Side-chain swaps in a minibinder against a Bacillota N-acetyltransferase domain

The target is an N-acetyltransferase domain-containing protein from Bacillota, possibly just one domain of it. Its binding site combines a helical surface bearing aromatic residues, a stretch of strands, and acidic loops.

Target sequence: MNHHKLIITQYNAKYAEQTVDMWRDSKEQAIGQKEIHSFENHVYFLNHILPEQFQIDLALIDEKVVGMIVYNEMEISQLYIHIDYQGIGIGHSLLDKVKAQSSGRLTLYTFEVNENAQRFYEKHGFEIIGRGHENEENLPDIQYEWISKKML

Starting minibinder, 92 residues: MEDKEIIRLYEELIKLSFEEALKKASSLSKEDLRKIREFLLSNPSVARRMRRRHSFYFDFLVVAIKRVFPFDYNYDDVEPVSEEEYKELVNQ

Co-folded model of the target and the binder:
Amino acid sequence: MNHHKLIITQYNAKYAEQTVDMWRDSKEQAIGQKEIHSFENHVYFLNHILPEQFQIDLALIDEKVVGMIVYNEMEISQLYIHIDYQGIGIGHSLLDKVKAQSSGRLTLYTFEVNENAQRFYEKHGFEIIGRGHENEENLPDIQYEWISKKML
Amino acid sequence: MEDKEIIRLYEELIKLSFEEALKKASSLSKEDLRKIREFLLSNPSVARRMRRRHSFYFDFLVVAIKRVFPFDYNYDDVEPVSEEEYKELVNQ
């Protein structure tokens, strides 16, 4: 029997609708708020706004988008895993590449209500460096920092 | 365009729908975009607060600038002005 393989690859616009579907579903599950931007505007943002400032990688299983990470050398802007594929190491796989390509320091924000993300980041060496609520969702959030051992 | 007008413009943009904000941003002249770019580069702690307030529209604005001017935006290691300080700037 063939094993399903996880593939980490650069984002390609042929995956736009799957990616936005997964992103919206996973975020709404995590924070309990409906997405206020239309599906079409979310696709526009993914295709035309984010790539100007970030790299976008996807996790695929049999051409299905099961994860997305949006990052540069210094920050992680977004990390979402398909609802049905959480807790099986996809986030770790996406994050390992980002750490290797980083400047040696990464920061990110996650919502306090998203306890699974908090446990995930702390398990992977991130530490809390701040808290706030000044975001478009108007929800309490936490700033995390990871510093590579190579920088020490 | 003056610095206080740039902050006011941003606060107006973040209250609009995506379509209205895109139309308004599309109407910005090259000279206005140049001044917004200079403001963001000269005021990184304010820019960091602006992005925290509404990341979607801040990133949209940065991209609008980058399509016309070189703009190497990086504010990740800059402390944002406090929300109270920012509100004072908005109300100037």
């Amino acid at each position: 029997m063939n094993h399903h393989k996880l593939i980490i690859t650069q984002y390609n616009a042929k995956y736009a609708e799957q990616t936005v579907d997964m992103w919206r579903d996973s975020k709404e599950q995590a924070i309990g708020q409906k997405e206020i931007h239309s599906f079409e505007n979310h696709v526009y943002f993914l295709n035309h706004i984010l790539p100007e400032q970030f790299q976008i990688d996807l996790a695929l299983i049999d051409e299905k988008v099961v994860g997305m990470i949006v990052y540069n050398e210094m920050e992680i802007s977004q990390l979402y895993i398909h609802i049905d594929y959480q807790g099986i190491g996809i986030g770790h796989s996406l994050l390992d590449k980002v750490k290797a390509q980083s400047s040696g320091r990464l920061t990110l924000y996650t919502f306090e209500v998203n306890e699974n993300a908090q446990r995930f980041y702390e398990k992977h060496g991130f530490e809390i460096i701040g808290r706030g609520h000044e975001n478009e969702e108007n929800l309490p959030d936490i700033q995390y920092e990871w510093i590579s051992k190579k920088m020490l | 365009m003056e610095d206080k007008e740039i902050i006011r413009l941003y606060e107006e943009l973040i209250k609009l729908s995506f379509e209205e904000a895109l139309k308004k941003a599309s109407s910005l002249s090259k000279e206005d975009l140049r001044k917004i770019r200079e403001f963001l580069l000269s005021n990184p702690s304010v820019a960091r607060r602006m992005r925290r307030r509404h990341s979607f529209y801040f990133d949209f604005l940065v991209v609008a600038i980058k399509r016309v001017f070189p703009f190497d935006y990086n504010y990740d290691d800059v402390e944002p002005v406090s929300e109270e300080e920012y509100k004072e700037l908005v109300n100037q």

The target's helices contribute W23, Y44, F45, I49 and Q53, its strands R105, T107, Y109 and D141, and its loops H37, E75 and the segment from E134 to N138. Every complex here is modelled, and every outcome is predicted rather than measured. Each mutant is made from, and compared with, the best design so far, called the template.

1. L22->D changes a leucine in binder helix 2 that has no steady contact with the target. Note on this swap: predicted binding goes up sharply, and the mutant becomes the template. The aspartate hydrogen-bonds to target Y44 and rests against Y44 and I49, while binder F18 and E19 gain contacts nearby. Anchoring helix 2 probably outweighs the contacts lost around helix 4.

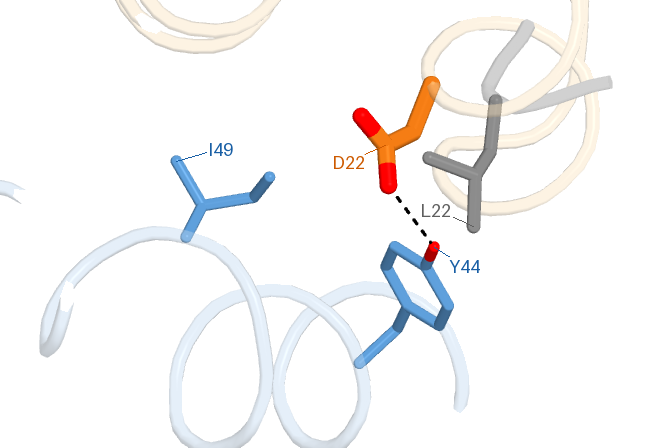
L22->D beside target Y44 and I49, with the old binder laid onto the new pose, the old side chain gray, the new one orange and target residues blue. Each close-up shows one of several predicted models, with close polar atoms joined by dashes; the text follows the consensus of the predictions, so the two can differ.

2. R48->K alters an arginine in binder helix 4 that only grazes target Y109. Introduce it and what you get is a large improvement in predicted binding, so it is carried forward. The lysine merely brushes target Y109 and Q143, but binder R49 engages target E134 more fully and binder R51 regains its salt bridge to target E75. The smaller side chain may let its neighbours settle.

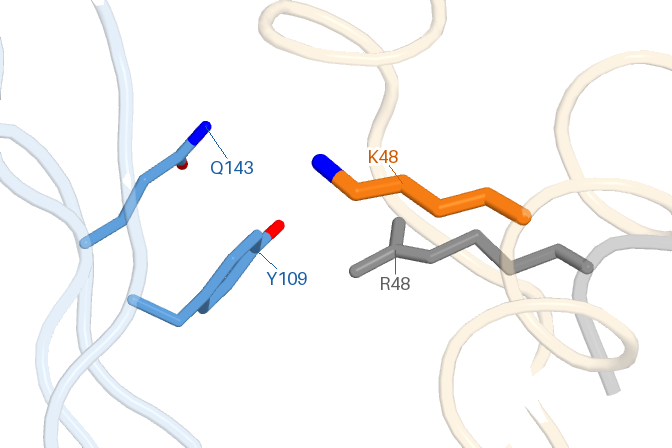
R48->K with target Y109 and Q143.

3. R51->M replaces the helix 4 arginine that pairs with target E75. The modelled interface is likely worse than that of the template, which stays. Methionine finds no lasting partner. Being uncharged, it cannot keep the salt bridge, a plausible source of the loss.

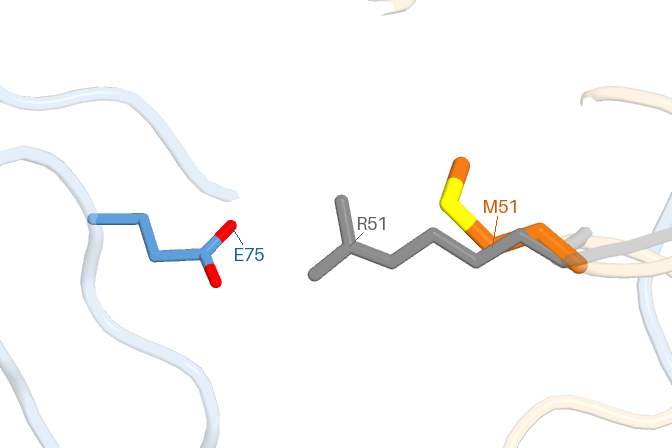
R51->M with target E75.

4. F56->R changes a ring in binder helix 5 that nestles among target W23, H37, H42 and F45. With this swap on the binder, predicted binding is far down against the template. The arginine still touches target H37 and F45 and pairs with E35, but it loses W23 and H42 and sits near the positive K27. A salt bridge seems a poor substitute for a ring in this aromatic pocket.

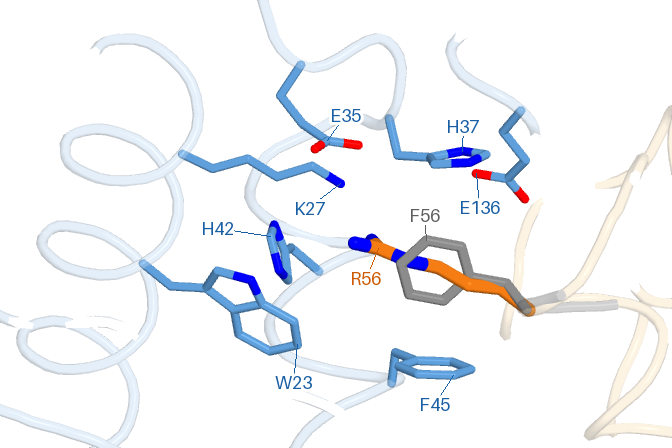
F56->R with target W23, K27, E35, H37, H42 and F45.

5. N74->M affects a binder loop asparagine in faint contact with the target's M74. If I had to sum up the prediction, it would be much worse. The new side chain makes no steady contact, and binder R49 and R53 lose hydrogen bonds to the target's E134 to N138 loop. The local contacts do not explain so large a drop, though asparagine may help shape the binder's loop.

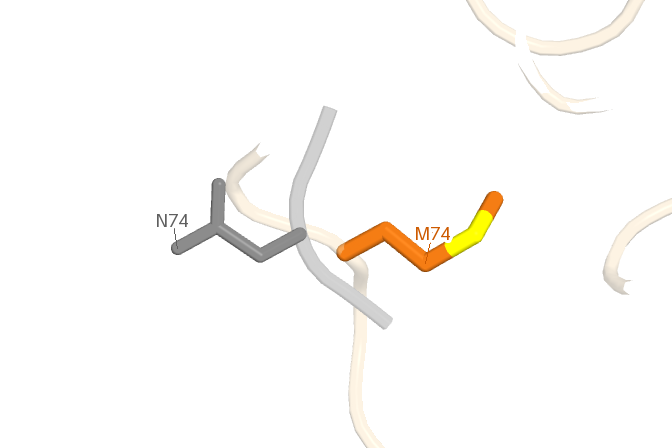
N74->M, with the old binder laid onto the new pose.

6. D59->N alters a helix 5 aspartate that lies against target F45 and hydrogen-bonds to target Q53. Note on this mutant: computed binding goes down steeply. Asparagine keeps the F45 contact but not the hydrogen bond, and binder R49 and R53 again lose bonds to the target loop. Because the two side chains are nearly the same shape, charge or hydrogen-bonding pattern is the likely cause.

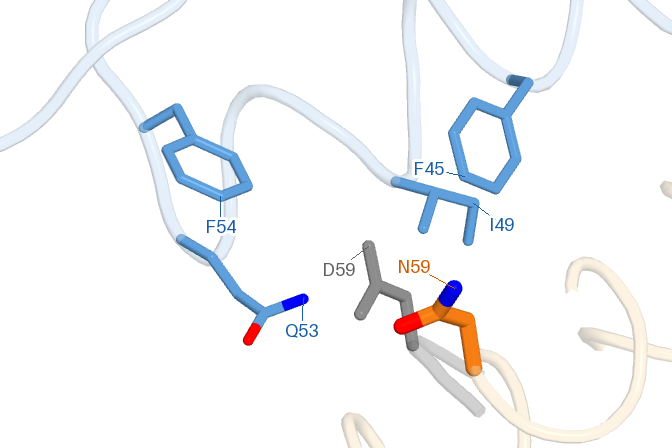
D59->N with target F45, I49, Q53 and F54.

7. F56->W enlarges the binder ring held by target W23, H37, H42 and F45. Introduce it and you get a decline in predicted binding. Tryptophan keeps those partners and adds a backbone hydrogen bond to target E136. Despite some other gains, binder D22 loses target I49 and binder R49 loosens its hold on target E134. The bulkier ring may fit only by shifting the binder.

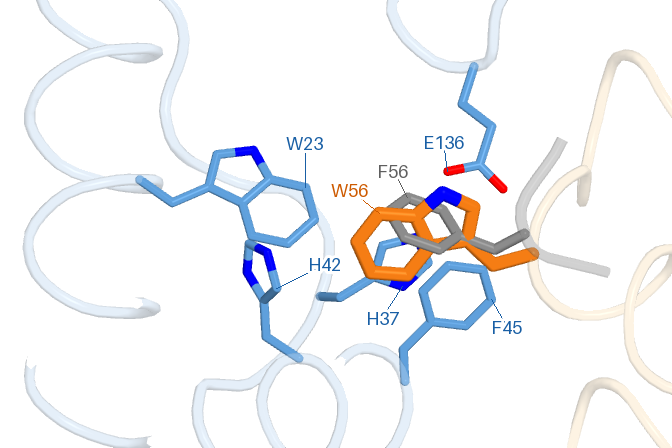
F56->W with target W23, H37, H42, F45 and E136.

8. R52->S shortens a helix 4 arginine that leans on target Y109 and forms a salt bridge with target D141. The predicted interface is about equal to the template's, and the swap is not kept. Serine touches target E134 and makes a backbone-to-backbone hydrogen bond with target E136, which binder S55 now bonds as well. These gains may offset the lost salt bridges, including that of binder R51.

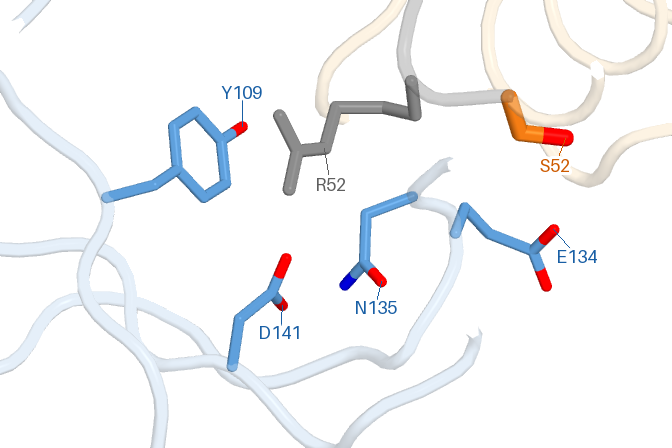
R52->S with target Y109, E134, N135 and D141.

9. Y57->L replaces a helix 5 tyrosine that just skims target H37. With leucine on the binder, expected binding is far below the template's. It has no steady target contact, and binder D76 loses a backbone hydrogen bond to target Q143. These small changes do not readily account for the size of the fall.

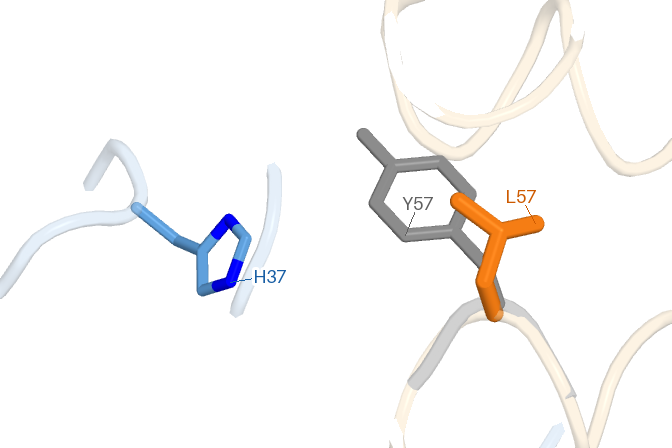
Y57->L with target H37.

10. F60->I changes a helix 5 ring that sits against target F45 and I49. In a word, the prediction is better, and this mutant becomes the template. Isoleucine keeps both partners, while binder K66 comes to rest on target Q53 and binder R67 loses a salt bridge to target E52. A compact branched side chain may suit this hydrophobic patch more closely.

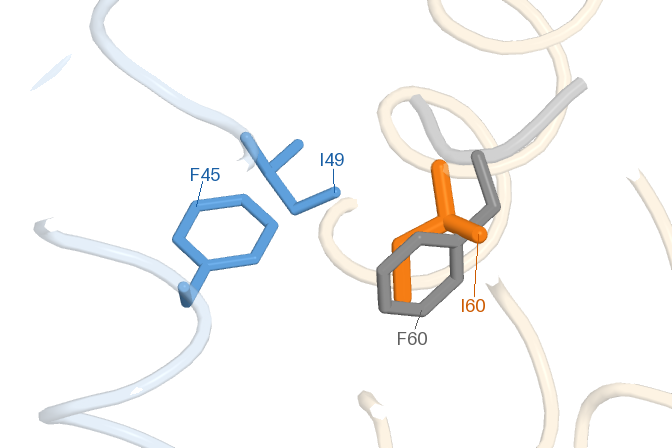
F60->I with target F45 and I49.

11. R53->K alters a helix 4 arginine that lies along target E134 and N135, hydrogen-bonding to the N135 backbone and to N138. Note on this swap: predicted binding stays put, and so does the template. Lysine gives up the packing but keeps both hydrogen bonds, which suggests that either long donor can serve.

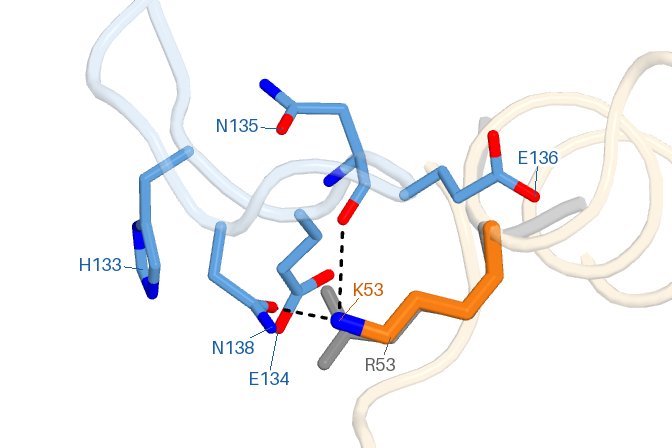
R53->K with target E134, N135 and N138.

12. D76->E lengthens a binder loop aspartate that pairs with target R105 and both touches and hydrogen-bonds to target T107. Introduce it and you get no real shift in computed binding. Glutamate keeps target T107 and gains bonds to Q143, but it loses R105 and approaches the negative E75. The effects appear to cancel, and the aspartate stays.

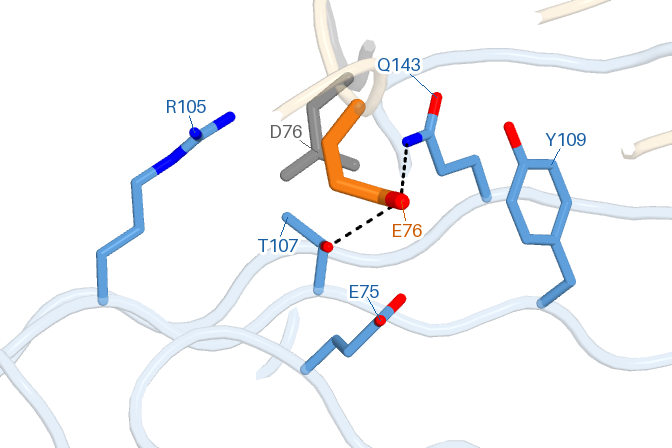
D76->E with target E75, R105, T107 and Q143.

13. R52->H returns to the binder arginine that contacts target Y109 and D141. The modelled interface is likely on a par with the template's, so arginine is retained. Histidine turns to the target loop, touching E134 and N135 and hydrogen-bonding with N135, E136 and N138, while binder R49 and R51 lose their salt bridges. As with serine, one polar network seems to stand in for another.

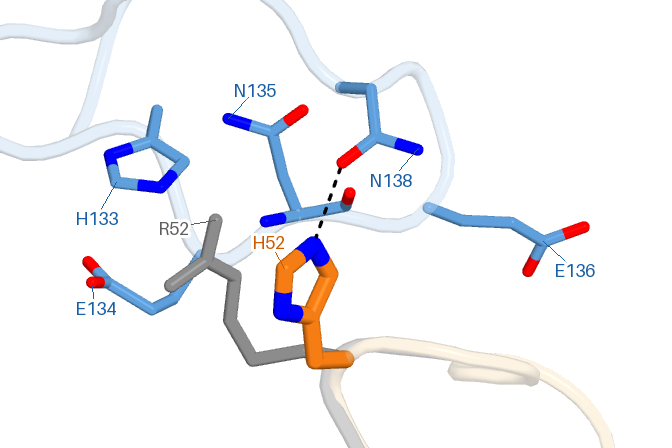
R52->H with target E134, N135, E136 and N138, the old binder laid onto the new pose.

14. Y57->Q revisits the binder tyrosine at the edge of target H37. With glutamine on the binder, predicted binding is flat, and the template is unchanged. The contact with H37 remains slight. Since glutamine is tolerated and leucine is not, polarity may matter more here than a ring, although the two swaps are made on different templates.

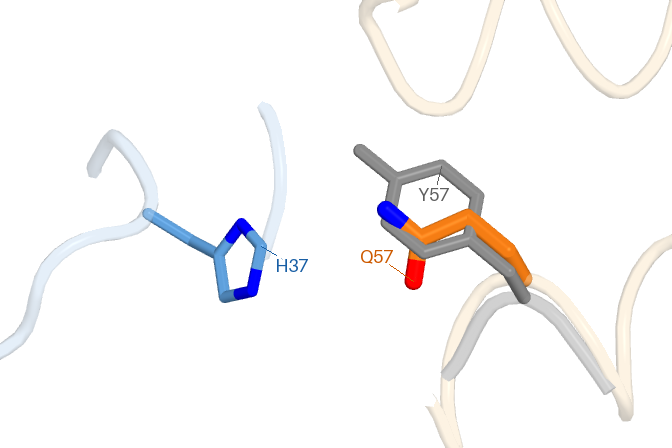
Y57->Q with target H37.

15. R49->F replaces a helix 4 arginine that lies against target E134 and forms a salt bridge with it. If I had to sum up the prediction in a word, it would be neutral, and the swap is left behind. Phenylalanine still presses on E134, and binder K48 gains a hydrogen bond to target Y109. The charge therefore looks dispensable.

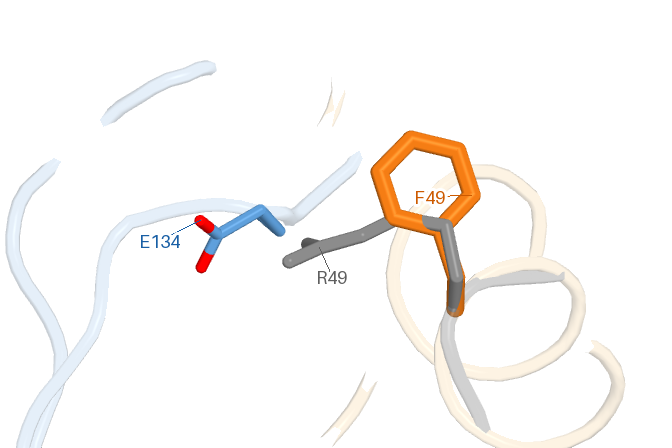
R49->F with target E134.

16. K66->R changes a helix 5 lysine resting on target Q53. Note on this mutant: expected binding holds level, so lysine remains. Arginine makes the same contact, probably because both residues offer a long, flexible stem.

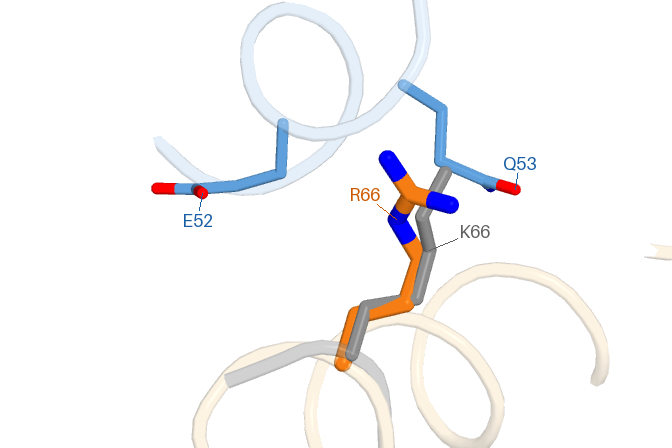
K66->R with target E52 and Q53.

17. R49->Y again replaces the binder arginine paired with target E134. Introduce it and what you get is essentially no change in predicted binding, and the template stands. Tyrosine lies against E134 without the salt bridge, while binder K48 and K66 gain hydrogen bonds to target Y109 and Q53, respectively. As with phenylalanine, packing plus small adjustments elsewhere seems sufficient.

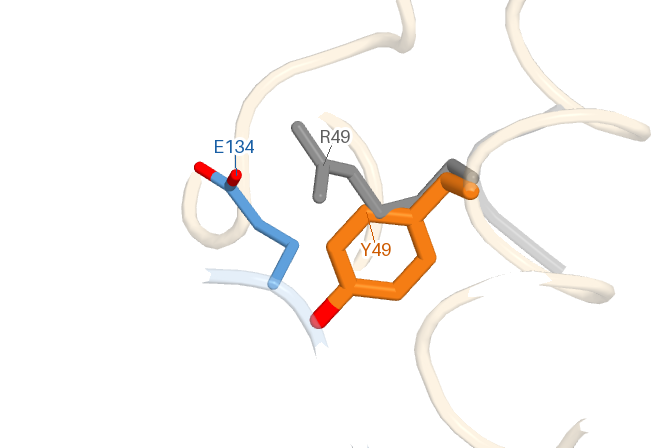
R49->Y with target E134.

The best design overall carries L22->D/R48->K/F60->I. It is predicted to bind far better than the start, and its interface is modelled with confidence.

Final sequence: MEDKEIIRLYEELIKLSFEEADKKASSLSKEDLRKIREFLLSNPSVAKRMRRRHSFYFDILVVAIKRVFPFDYNYDDVEPVSEEEYKELVNQ

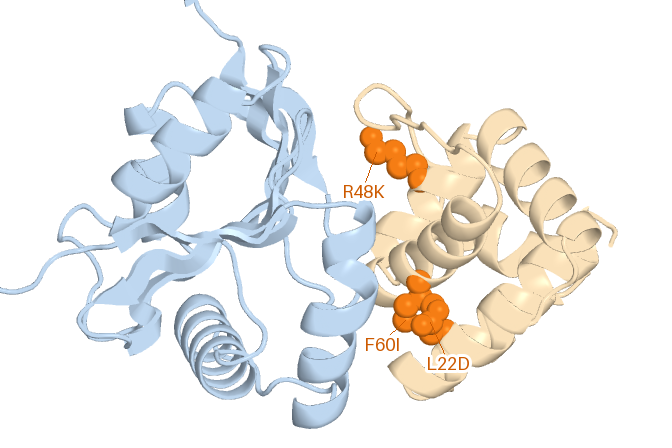
The whole final complex, with the target pale blue, the binder pale orange and the side chains that differ from the start as orange spheres.

What does this target want from a binder? The predictions favor a hydrophobic centre on binder helix 5: phenylalanine at 56 for the pocket of target W23, H37 and F45, and isoleucine at 60 against target F45 and I49. Around it they favor aspartate at binder 22, bonding to target Y44, and aspartate at binder 59. On helix 4, they prefer lysine at 48 and arginine at 51, the latter facing target E75.

Other binder positions are more forgiving: 49 accepts aromatic rings, 52 smaller polar residues, 53 and 66 either lysine or arginine, and 76 either acid. The predictions argue against arginine or tryptophan at binder 56, against removing the charge at 51 or 59, and against the nonpolar replacements tried at 57 and 74, even though those two positions hardly reach the target.